Scientist: Which surface of the PUA domain of human translation initiation factor eIF2D does this antibody Fv cover?

Target: LPTFTTWPLVLEKLVGGADLMLPGLVMPPAGLPQVQKGDLCAISLVGNRAPVAIGVAAMSTAEMLTSGLKGRGFSVLHTYQ

Starting Fv: VH: EVQLVQSGAEVKKPGESLKISCKGSGYNFAYSYIGWVRQMPGKGLEWMGIIFAYYSNTRYSPSFQGQVTISADKSITTAYLQWSSLKASDTAMYYCARLDGEEQDAPFDLWGQGTLVTVSS VL: DIVMTQTPLSSPVTLGQPASISCRSSQSLVDSDGDTYLSWLQQRPGQPPRLLIYEVSNRFSGVPDRFSGSGAGTDFTLKISRVEAEDVGVYYCMQDTRWPLTFGGGTKVEIK

Backbone model:
């Protein structure tokens, strides 16, 4: 699956039922995985490749990159806690 | 306490270089964005650009692209705004502001005290 | 770029009376997720800006309830129900729905 990265405290919010918002998305210099709205995605913590959640992209990668740092990036389906 | 503290006021001549700083404390600086805002004398606020502190990757507002350099050193929780050659038109107040990546719903909620830069011959 | 237009430029107000500040955007500020990222900032004389309202109507922590925000799409309003002396300053709307981030031109509130 395309894998996106977040922070430890954001994971606690996802476990509580929150979606992953763009401010909580780690933005690597090499770019984000290419997805379309509706694509299934894995979510991992920074520095760890193992997924901690599965979600659905709420916007395309192109939309994430034109956003002003705000917006829902992913609907979270399941967290592995 | 959670704060952004900027470096002190600067008086410079045209053509000189300058690097001003914005130090964050009391939160996870590396998990945040720092934006720089210019306020020319008697004028409004203008976004200059932002930096993602973790990787130091930047986005510039179009009118500032190539005019300044934004950088960060997360090991000392500090962001920088830098000119290679100041102009009189760079005379302004400069603010830094934080967007905390761990607080998903608040925008730029924490502001530095400002750094006044005066460029005159 | 999204242009943010504020009116009035200056709002002289008698203490204890209401003030109303308008902000209009050149494009809808509704994001693809249906949310609207419009903020209001206050800048008191000689001070840095501070956040008052985010996402149109949410008061930031520590902001008095006399400040309220409303609006949708392209038209937004900040209201101060009873102006106090400490409310003197310049108020800015700001959008972070789309890059680049942009401010309105500001509205000065002053006591007459």
């Amino acid at each position: 699956l395309p894998t996106f990265t977040t922070w430890p405290l954001v994971l606690e919010k996802l476990v509580g039922g929150a979606d992953l918002m763009l401010p909580g998305l780690v933005m690597p210099p090499a770019g984000l995985p290419q997805v379309q709205k509706g694509d299934l995605c894995a979510i991992s913590l920074v520095g760890n490749r193992a997924p901690v959640a599965i979600g659905v992209a709420a916007m395309s990668t192109a939309e994430m990159l034109t956003s002003g740092l705000k917006g829902r990036g992913f609907s979270v389906l399941h967290t592995y806690q | 306490e959670v704060q952004l503290v900027q470096s002190g006021a600067e008086v410079k001549k045209p053509g000189e270089s300058l690097k001003i700083s914005c130090k964050g404390s009391g939160y996870n600086f590396a998990y945040s964005y720092i934006g720089w805002v210019r306020q020319m004398p008697g004028k409004g606020l203008e976004w200059m650009g932002i930096i993602f502190a973790y990787y130091s990757n930047t986005r510039y507002s179009p009118s500032f692209q190539g005019q300044v350099t934004i950088s960060a050193d997360k090991s000392i929780t500090t962001a920088y705004l830098q000119w290679s050659s100041l102009k009189a038109s760079d005379t302004a107040m400069y603010y830094c502001a934080r967007l905390d990546g761990e607080e998903q719903d608040a925008p730029f909620d924490l502001w530095g005290q400002g750094t006044l830069v005066t460029v005159s011959s | 770029d999204i242009v943010m237009t504020q009116t009035p430029l200056s709002s002289p107000v008698t203490l204890g009376q209401p003030a109303s500040i308008s902000c209009r955007s050149s494009q809808s500020l509704v994001d693809s997720d249906g949310d609207t990222y419009l903020s209001w900032l206050q800048q008191r004389p000689g001070q840095p800006p501070r956040l008052l309202i985010y996402e149109v109507s949410n008061r930031f922590s520590g902001v008095p309830d006399r400040f309220s925000g409303s609006g949708a799409g392209t038209d937004f309003t900040l209201k101060i129900s009873r102006v106090e002396a400490e409310d003197v300053g310049v108020y800015y709307c700001m959008q972070d729905t789309r890059w680049p981030l942009t401010f309105g031109g500001g509205t000065k509130v002053e006591i007459k």

Colleague: A hydrophobic patch around Trp7 and Met27, and the stretch from Leu65 to Arg72. Binder residues carry HC or LC, for heavy or light chain; the rest are the target's. Numbering is sequential along each chain. Every structure and binding effect here is computed rather than measured.

Scientist: What would you expect from HC F52L with HC E103S?

Colleague: Stronger predicted binding, making this mutant the reference, the best so far, on which we build. HC Leu52 keeps the phenylalanine's contacts with Trp7 and Met27 but loses Val26. HC Ser103 gives up a salt bridge to Lys13. Those losses don't explain the gain.

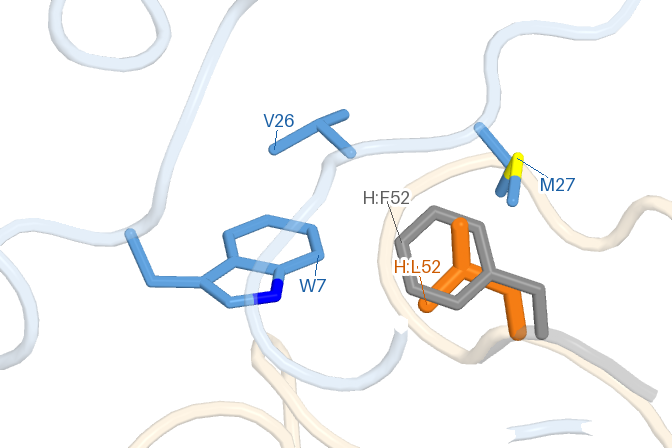
HC F52L beside Trp7, Val26 and Met27, with the old side chain gray, the new orange and target residues blue. These views use one predicted model apiece and draw its polar contacts as dashes; the text follows the consensus of the predictions, so the two can differ.

Scientist: Does LC T97Y compromise binding?

Colleague: No, it is predicted to match the reference, so it isn't kept. Both residues hydrogen-bond to Gly68 backbone to backbone, which needs no particular side chain.

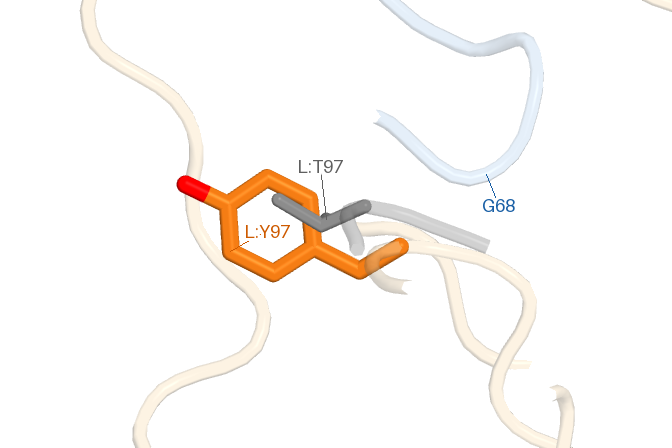
LC T97Y beside Gly68.

Scientist: Does HC Y54F make the binder stick better?

Colleague: No, predicted binding stays roughly level. Either ring rests against Trp7 and Val46, so the hydroxyl seems dispensable.

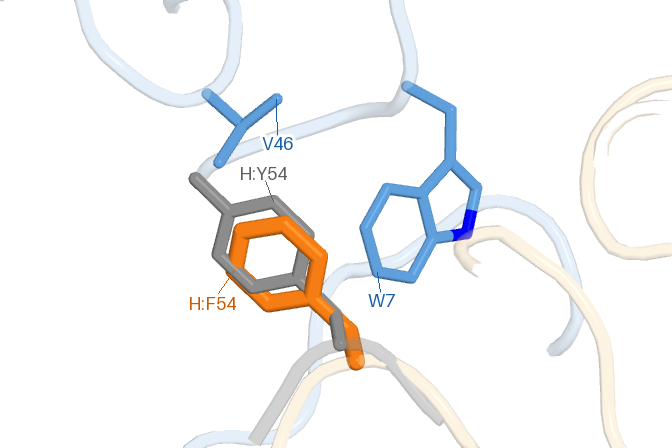
HC Y54F beside Trp7 and Val46.

Scientist: What should I expect from HC L99W?

Colleague: Expect weaker binding. Tryptophan keeps leucine's contacts with Pro23 and Leu69 and adds Lys70, while LC Asp96 loses that lysine. The larger ring may crowd its neighbors.

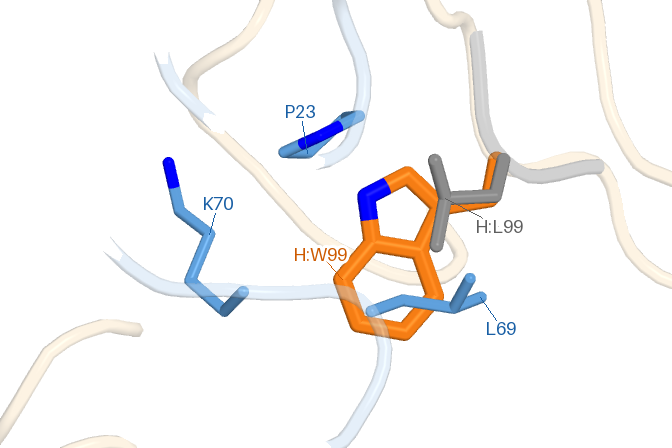
HC L99W beside Pro23, Leu69 and Lys70.

Scientist: Does HC N57V with LC W99N compromise binding?

Colleague: Yes, in the prediction. HC Val57 still touches Pro29 but loses asparagine's hydrogen bond to the Met27 backbone. LC Asn99 keeps the backbone bond to Thr66, but loses tryptophan's bond to Ser67 and its packing from Thr66 to Leu69. Either substitution could be responsible.

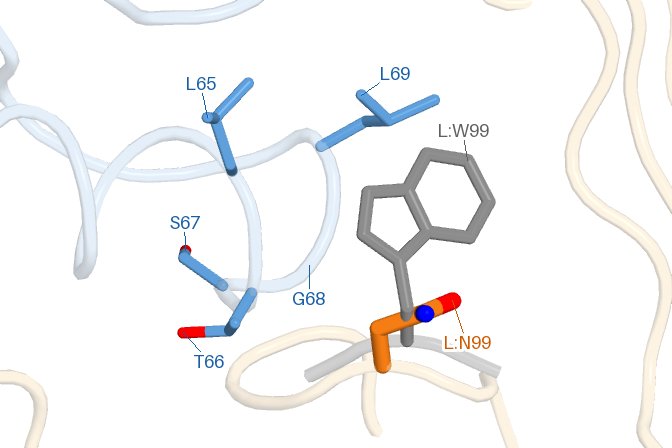
LC W99N beside Leu65 through Leu69.

Scientist: Does HC Q104E with HC P107W improve binding?

Colleague: No, computed binding is about the same. HC Glu104 still touches Met21 but loses glutamine's other contacts, including hydrogen bonds to the Asp19 and Met21 backbones. HC Trp107 meets Lys70, as proline does. A new salt bridge from LC Asp33 to Arg72 may compensate.

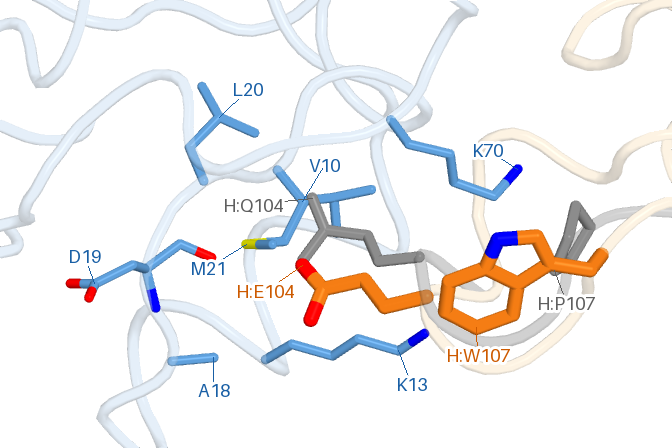
HC Q104E and HC P107W, with Asp19, Met21 and Lys70.

Scientist: What would HC Q104N with LC R98E do?

Colleague: Expect roughly unchanged binding. The shorter HC Asn104 also keeps only the Met21 packing. LC position 98 merely grazes Thr66 through Gly68 with either charge, which may explain its tolerance.

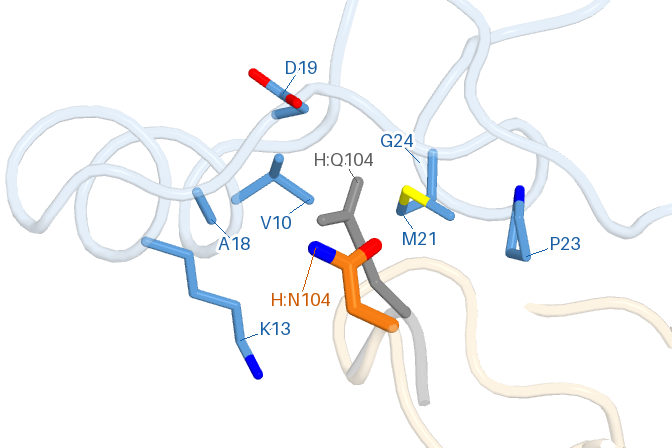
HC Q104N near Val10, Asp19 and Met21.

Scientist: Does HC G101M compromise binding?

Colleague: Yes, predicted binding falls sharply. Glycine lies just within reach of Trp7, Val10, Pro23 and Gly24. Methionine presses against Pro23, while HC Leu99 loses Pro23, HC Glu102 loses Trp7 and HC Leu52 loses Met27. There seems little room for a side chain.

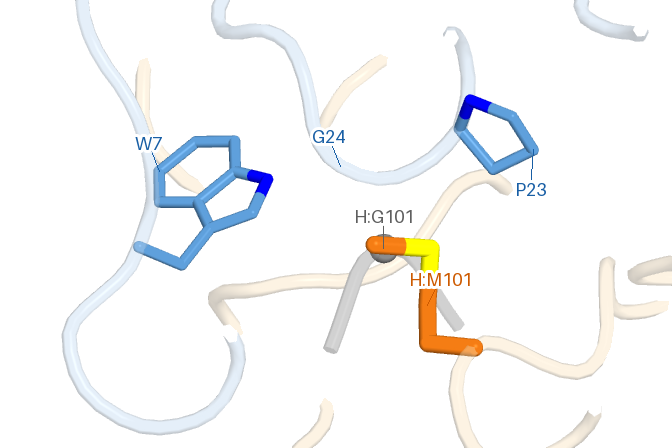
HC G101M beside Trp7, Pro23 and Gly24.

Scientist: Does HC E102F with HC Q104Y tighten binding?

Colleague: No, modelled binding is far worse. HC Phe102 still covers Trp7, Leu9 and Val10, but trades glutamate's hydrogen bond to the Leu9 backbone for a backbone bond to Lys13. HC Tyr104 keeps glutamine's hydrogen bonds, leaving Val10 and Gly24 for Lys13. The lost carboxylate or the added bulk could be responsible.

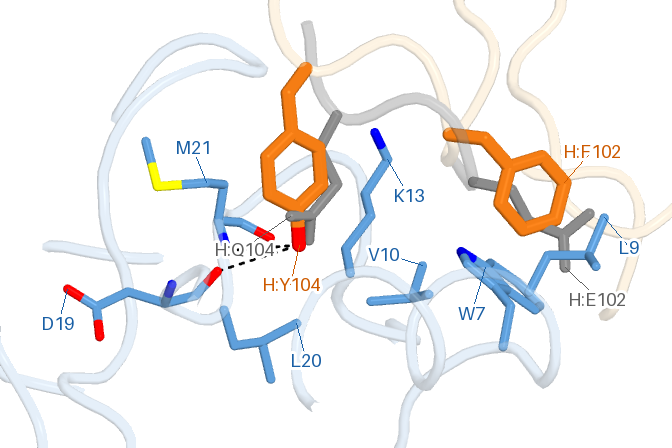
HC E102F and HC Q104Y near Trp7, Leu9, Lys13 and Met21.

Scientist: What do you expect from HC Y31E?

Colleague: Much weaker predicted binding. Tyrosine lies against Trp7 and Pro8, whereas glutamate reaches only Trp7, and HC Leu52 loses Trp7 and Met27. A charge probably suits this nonpolar patch poorly.

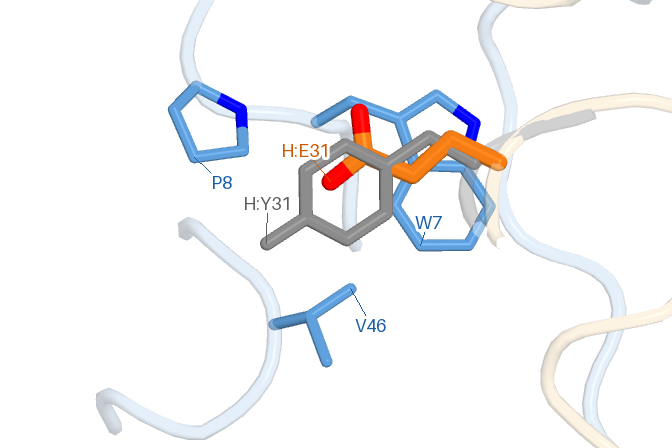
HC Y31E near Trp7, Pro8 and Val46.

Scientist: Does the reversion HC L52F compromise binding?

Colleague: Yes, the predicted loss is large. Both residues touch Trp7 and Met27, so the local contacts don't explain it. In this background, which includes HC Ser103, leucine is favored.

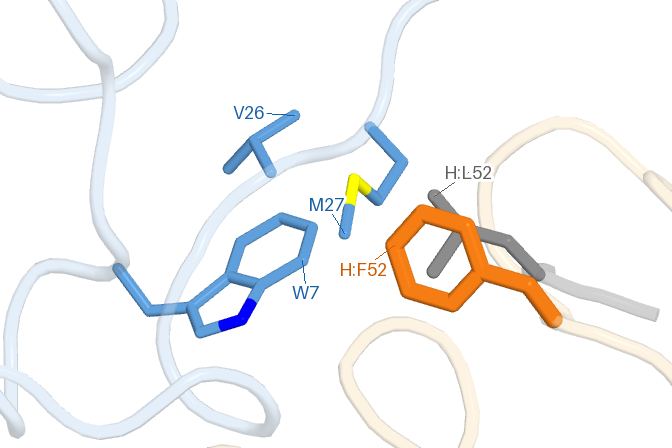
HC L52F beside Trp7, Val26 and Met27.

Scientist: Does HC G101D with HC S103W help it stick?

Colleague: No, computed binding is much worse. HC Trp103, like serine, only brushes Lys13. HC Asp101 presses on Trp7 and Pro23, which lose contact with HC Tyr54 and HC Leu99 respectively. That echoes the apparent crowding by methionine, though this mutant doesn't isolate it.

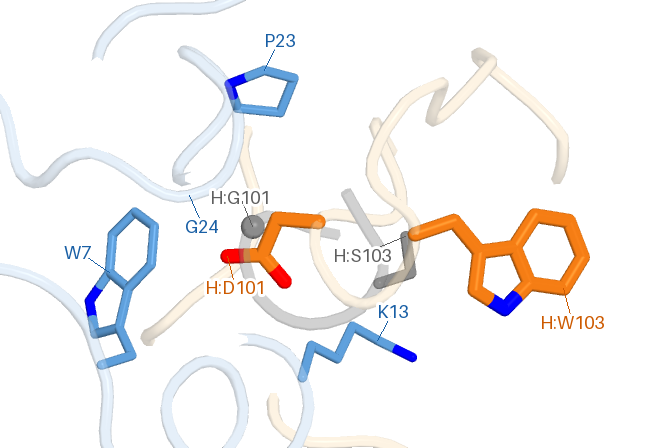
HC G101D and HC S103W near Trp7, Lys13 and Pro23.

Scientist: What would happen with HC D100F and LC W99Q?

Colleague: Expect far weaker binding. In the reference, HC Asp100 skims Pro23 and LC Trp99 lies along Thr66 through Leu69. The mutant can't be placed reliably on the target, so its contacts are unknown and neither substitution can be singled out.

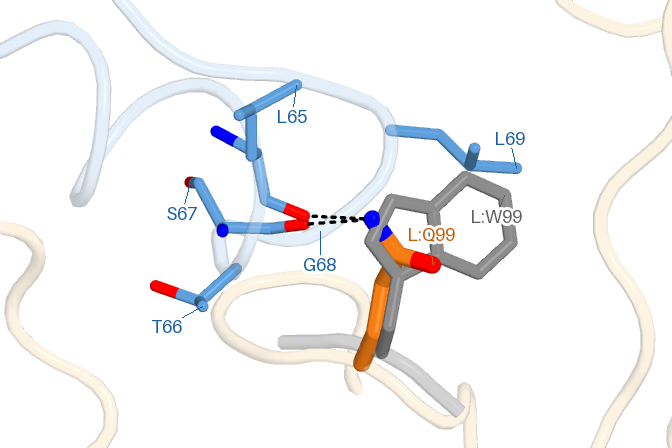
LC W99Q with Leu65 through Leu69.

Scientist: Does LC D96E compromise binding?

Colleague: No, it's a predicted improvement and becomes the reference. Aspartate touches Leu69 and Lys70; glutamate keeps Lys70 and gains a backbone-to-backbone hydrogen bond with Gly68. The longer side chain may let the loop settle better.

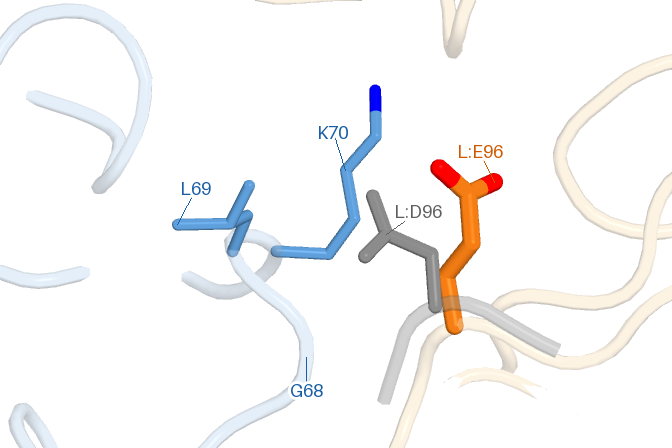
LC D96E beside Gly68, Leu69 and Lys70.

Scientist: Does LC T97Y improve this reference?

Colleague: No, predicted binding again stays about level. The Gly68 backbone bond persists, and hydrogen bonds gained elsewhere may offset lost HC packing against Leu69.

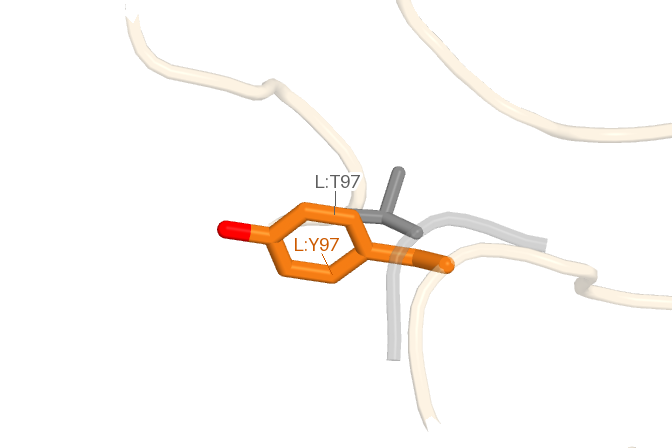
LC T97Y, with no target residue close enough to draw.

Scientist: What would you expect from HC P107G together with LC T97Y?

Colleague: Slightly stronger predicted binding, so both enter the reference. HC Gly107, like proline, hardly reaches Lys70, and LC Tyr97 keeps the Gly68 bond. The contacts don't explain the gain. Since tyrosine alone is neutral, glycine's flexibility may help, alone or in combination.

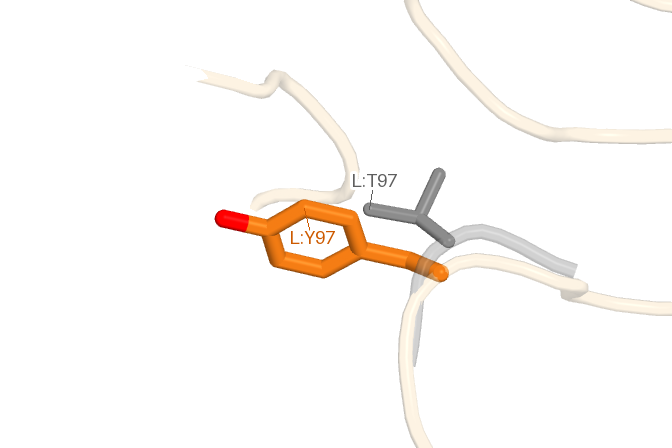
LC T97Y in the double mutant, with no target residue close enough to draw.

Scientist: Does HC L52F with HC Q104N compromise binding?

Colleague: No, it is predicted to match the reference, which stays. HC Phe52 adds Val26 to Trp7 and Met27. HC Asn104 now keeps the bonds to Asp19 and Met21 and adds Val10, while HC Asp105 gains a salt bridge to Lys70. Phenylalanine's earlier penalty apparently depends on context.

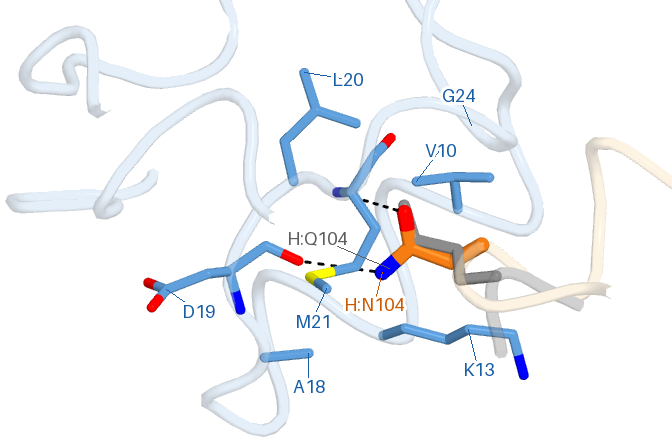
HC Q104N near Val10, Asp19 and Met21.

Scientist: Does HC Y55W with HC A106D strengthen binding?

Colleague: No, modelled binding is worse. HC Trp55 adds Met27 to tyrosine's contacts with Val26, Pro28 and Pro29. HC Asp106, like alanine, only grazes Lys70, but HC Asp105 loses its backbone bond there and HC Leu99 loses Pro23. Either substitution may be unsettling the fit.

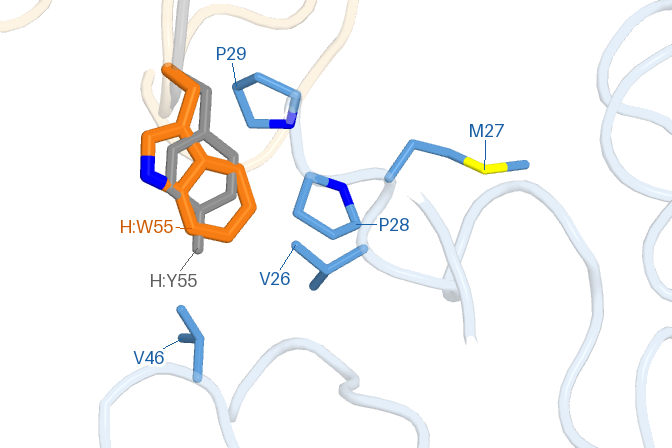
HC Y55W beside Val26 through Pro29.

Scientist: Which design comes out best?

Colleague: The one carrying HC F52L, HC E103S, HC P107G, LC D96E and LC T97Y. It is predicted to bind far better than the start, with a confidently modelled interface.

Its sequence: VH: EVQLVQSGAEVKKPGESLKISCKGSGYNFAYSYIGWVRQMPGKGLEWMGIILAYYSNTRYSPSFQGQVTISADKSITTAYLQWSSLKASDTAMYYCARLDGESQDAGFDLWGQGTLVTVSS VL: DIVMTQTPLSSPVTLGQPASISCRSSQSLVDSDGDTYLSWLQQRPGQPPRLLIYEVSNRFSGVPDRFSGSGAGTDFTLKISRVEAEDVGVYYCMQEYRWPLTFGGGTKVEIK

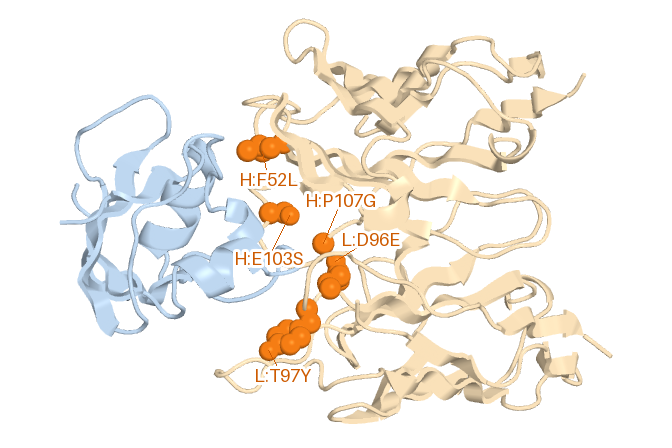
The final complex, with the target pale blue, the binder pale orange and changed side chains as orange spheres.

Scientist: So what does this target want from a binder?

Colleague: The predictions favor nonpolar cover around Trp7: HC Tyr31, either tyrosine or phenylalanine at HC 54, and leucine as the safer choice at HC 52. Near Pro23 and Leu9, they favor the moderately sized HC Leu99, the tiny HC Gly101 and probably the hydrogen-bonding HC Glu102. Along Thr66 through Lys70, they favor LC Glu96 and probably the broad ring of LC Trp99. LC 97 and HC 104 tolerate some variation.

They disfavor a negative charge at HC 31, extra bulk at HC 99 and a side chain at HC 101, where a contact gained can cost the neighbors theirs.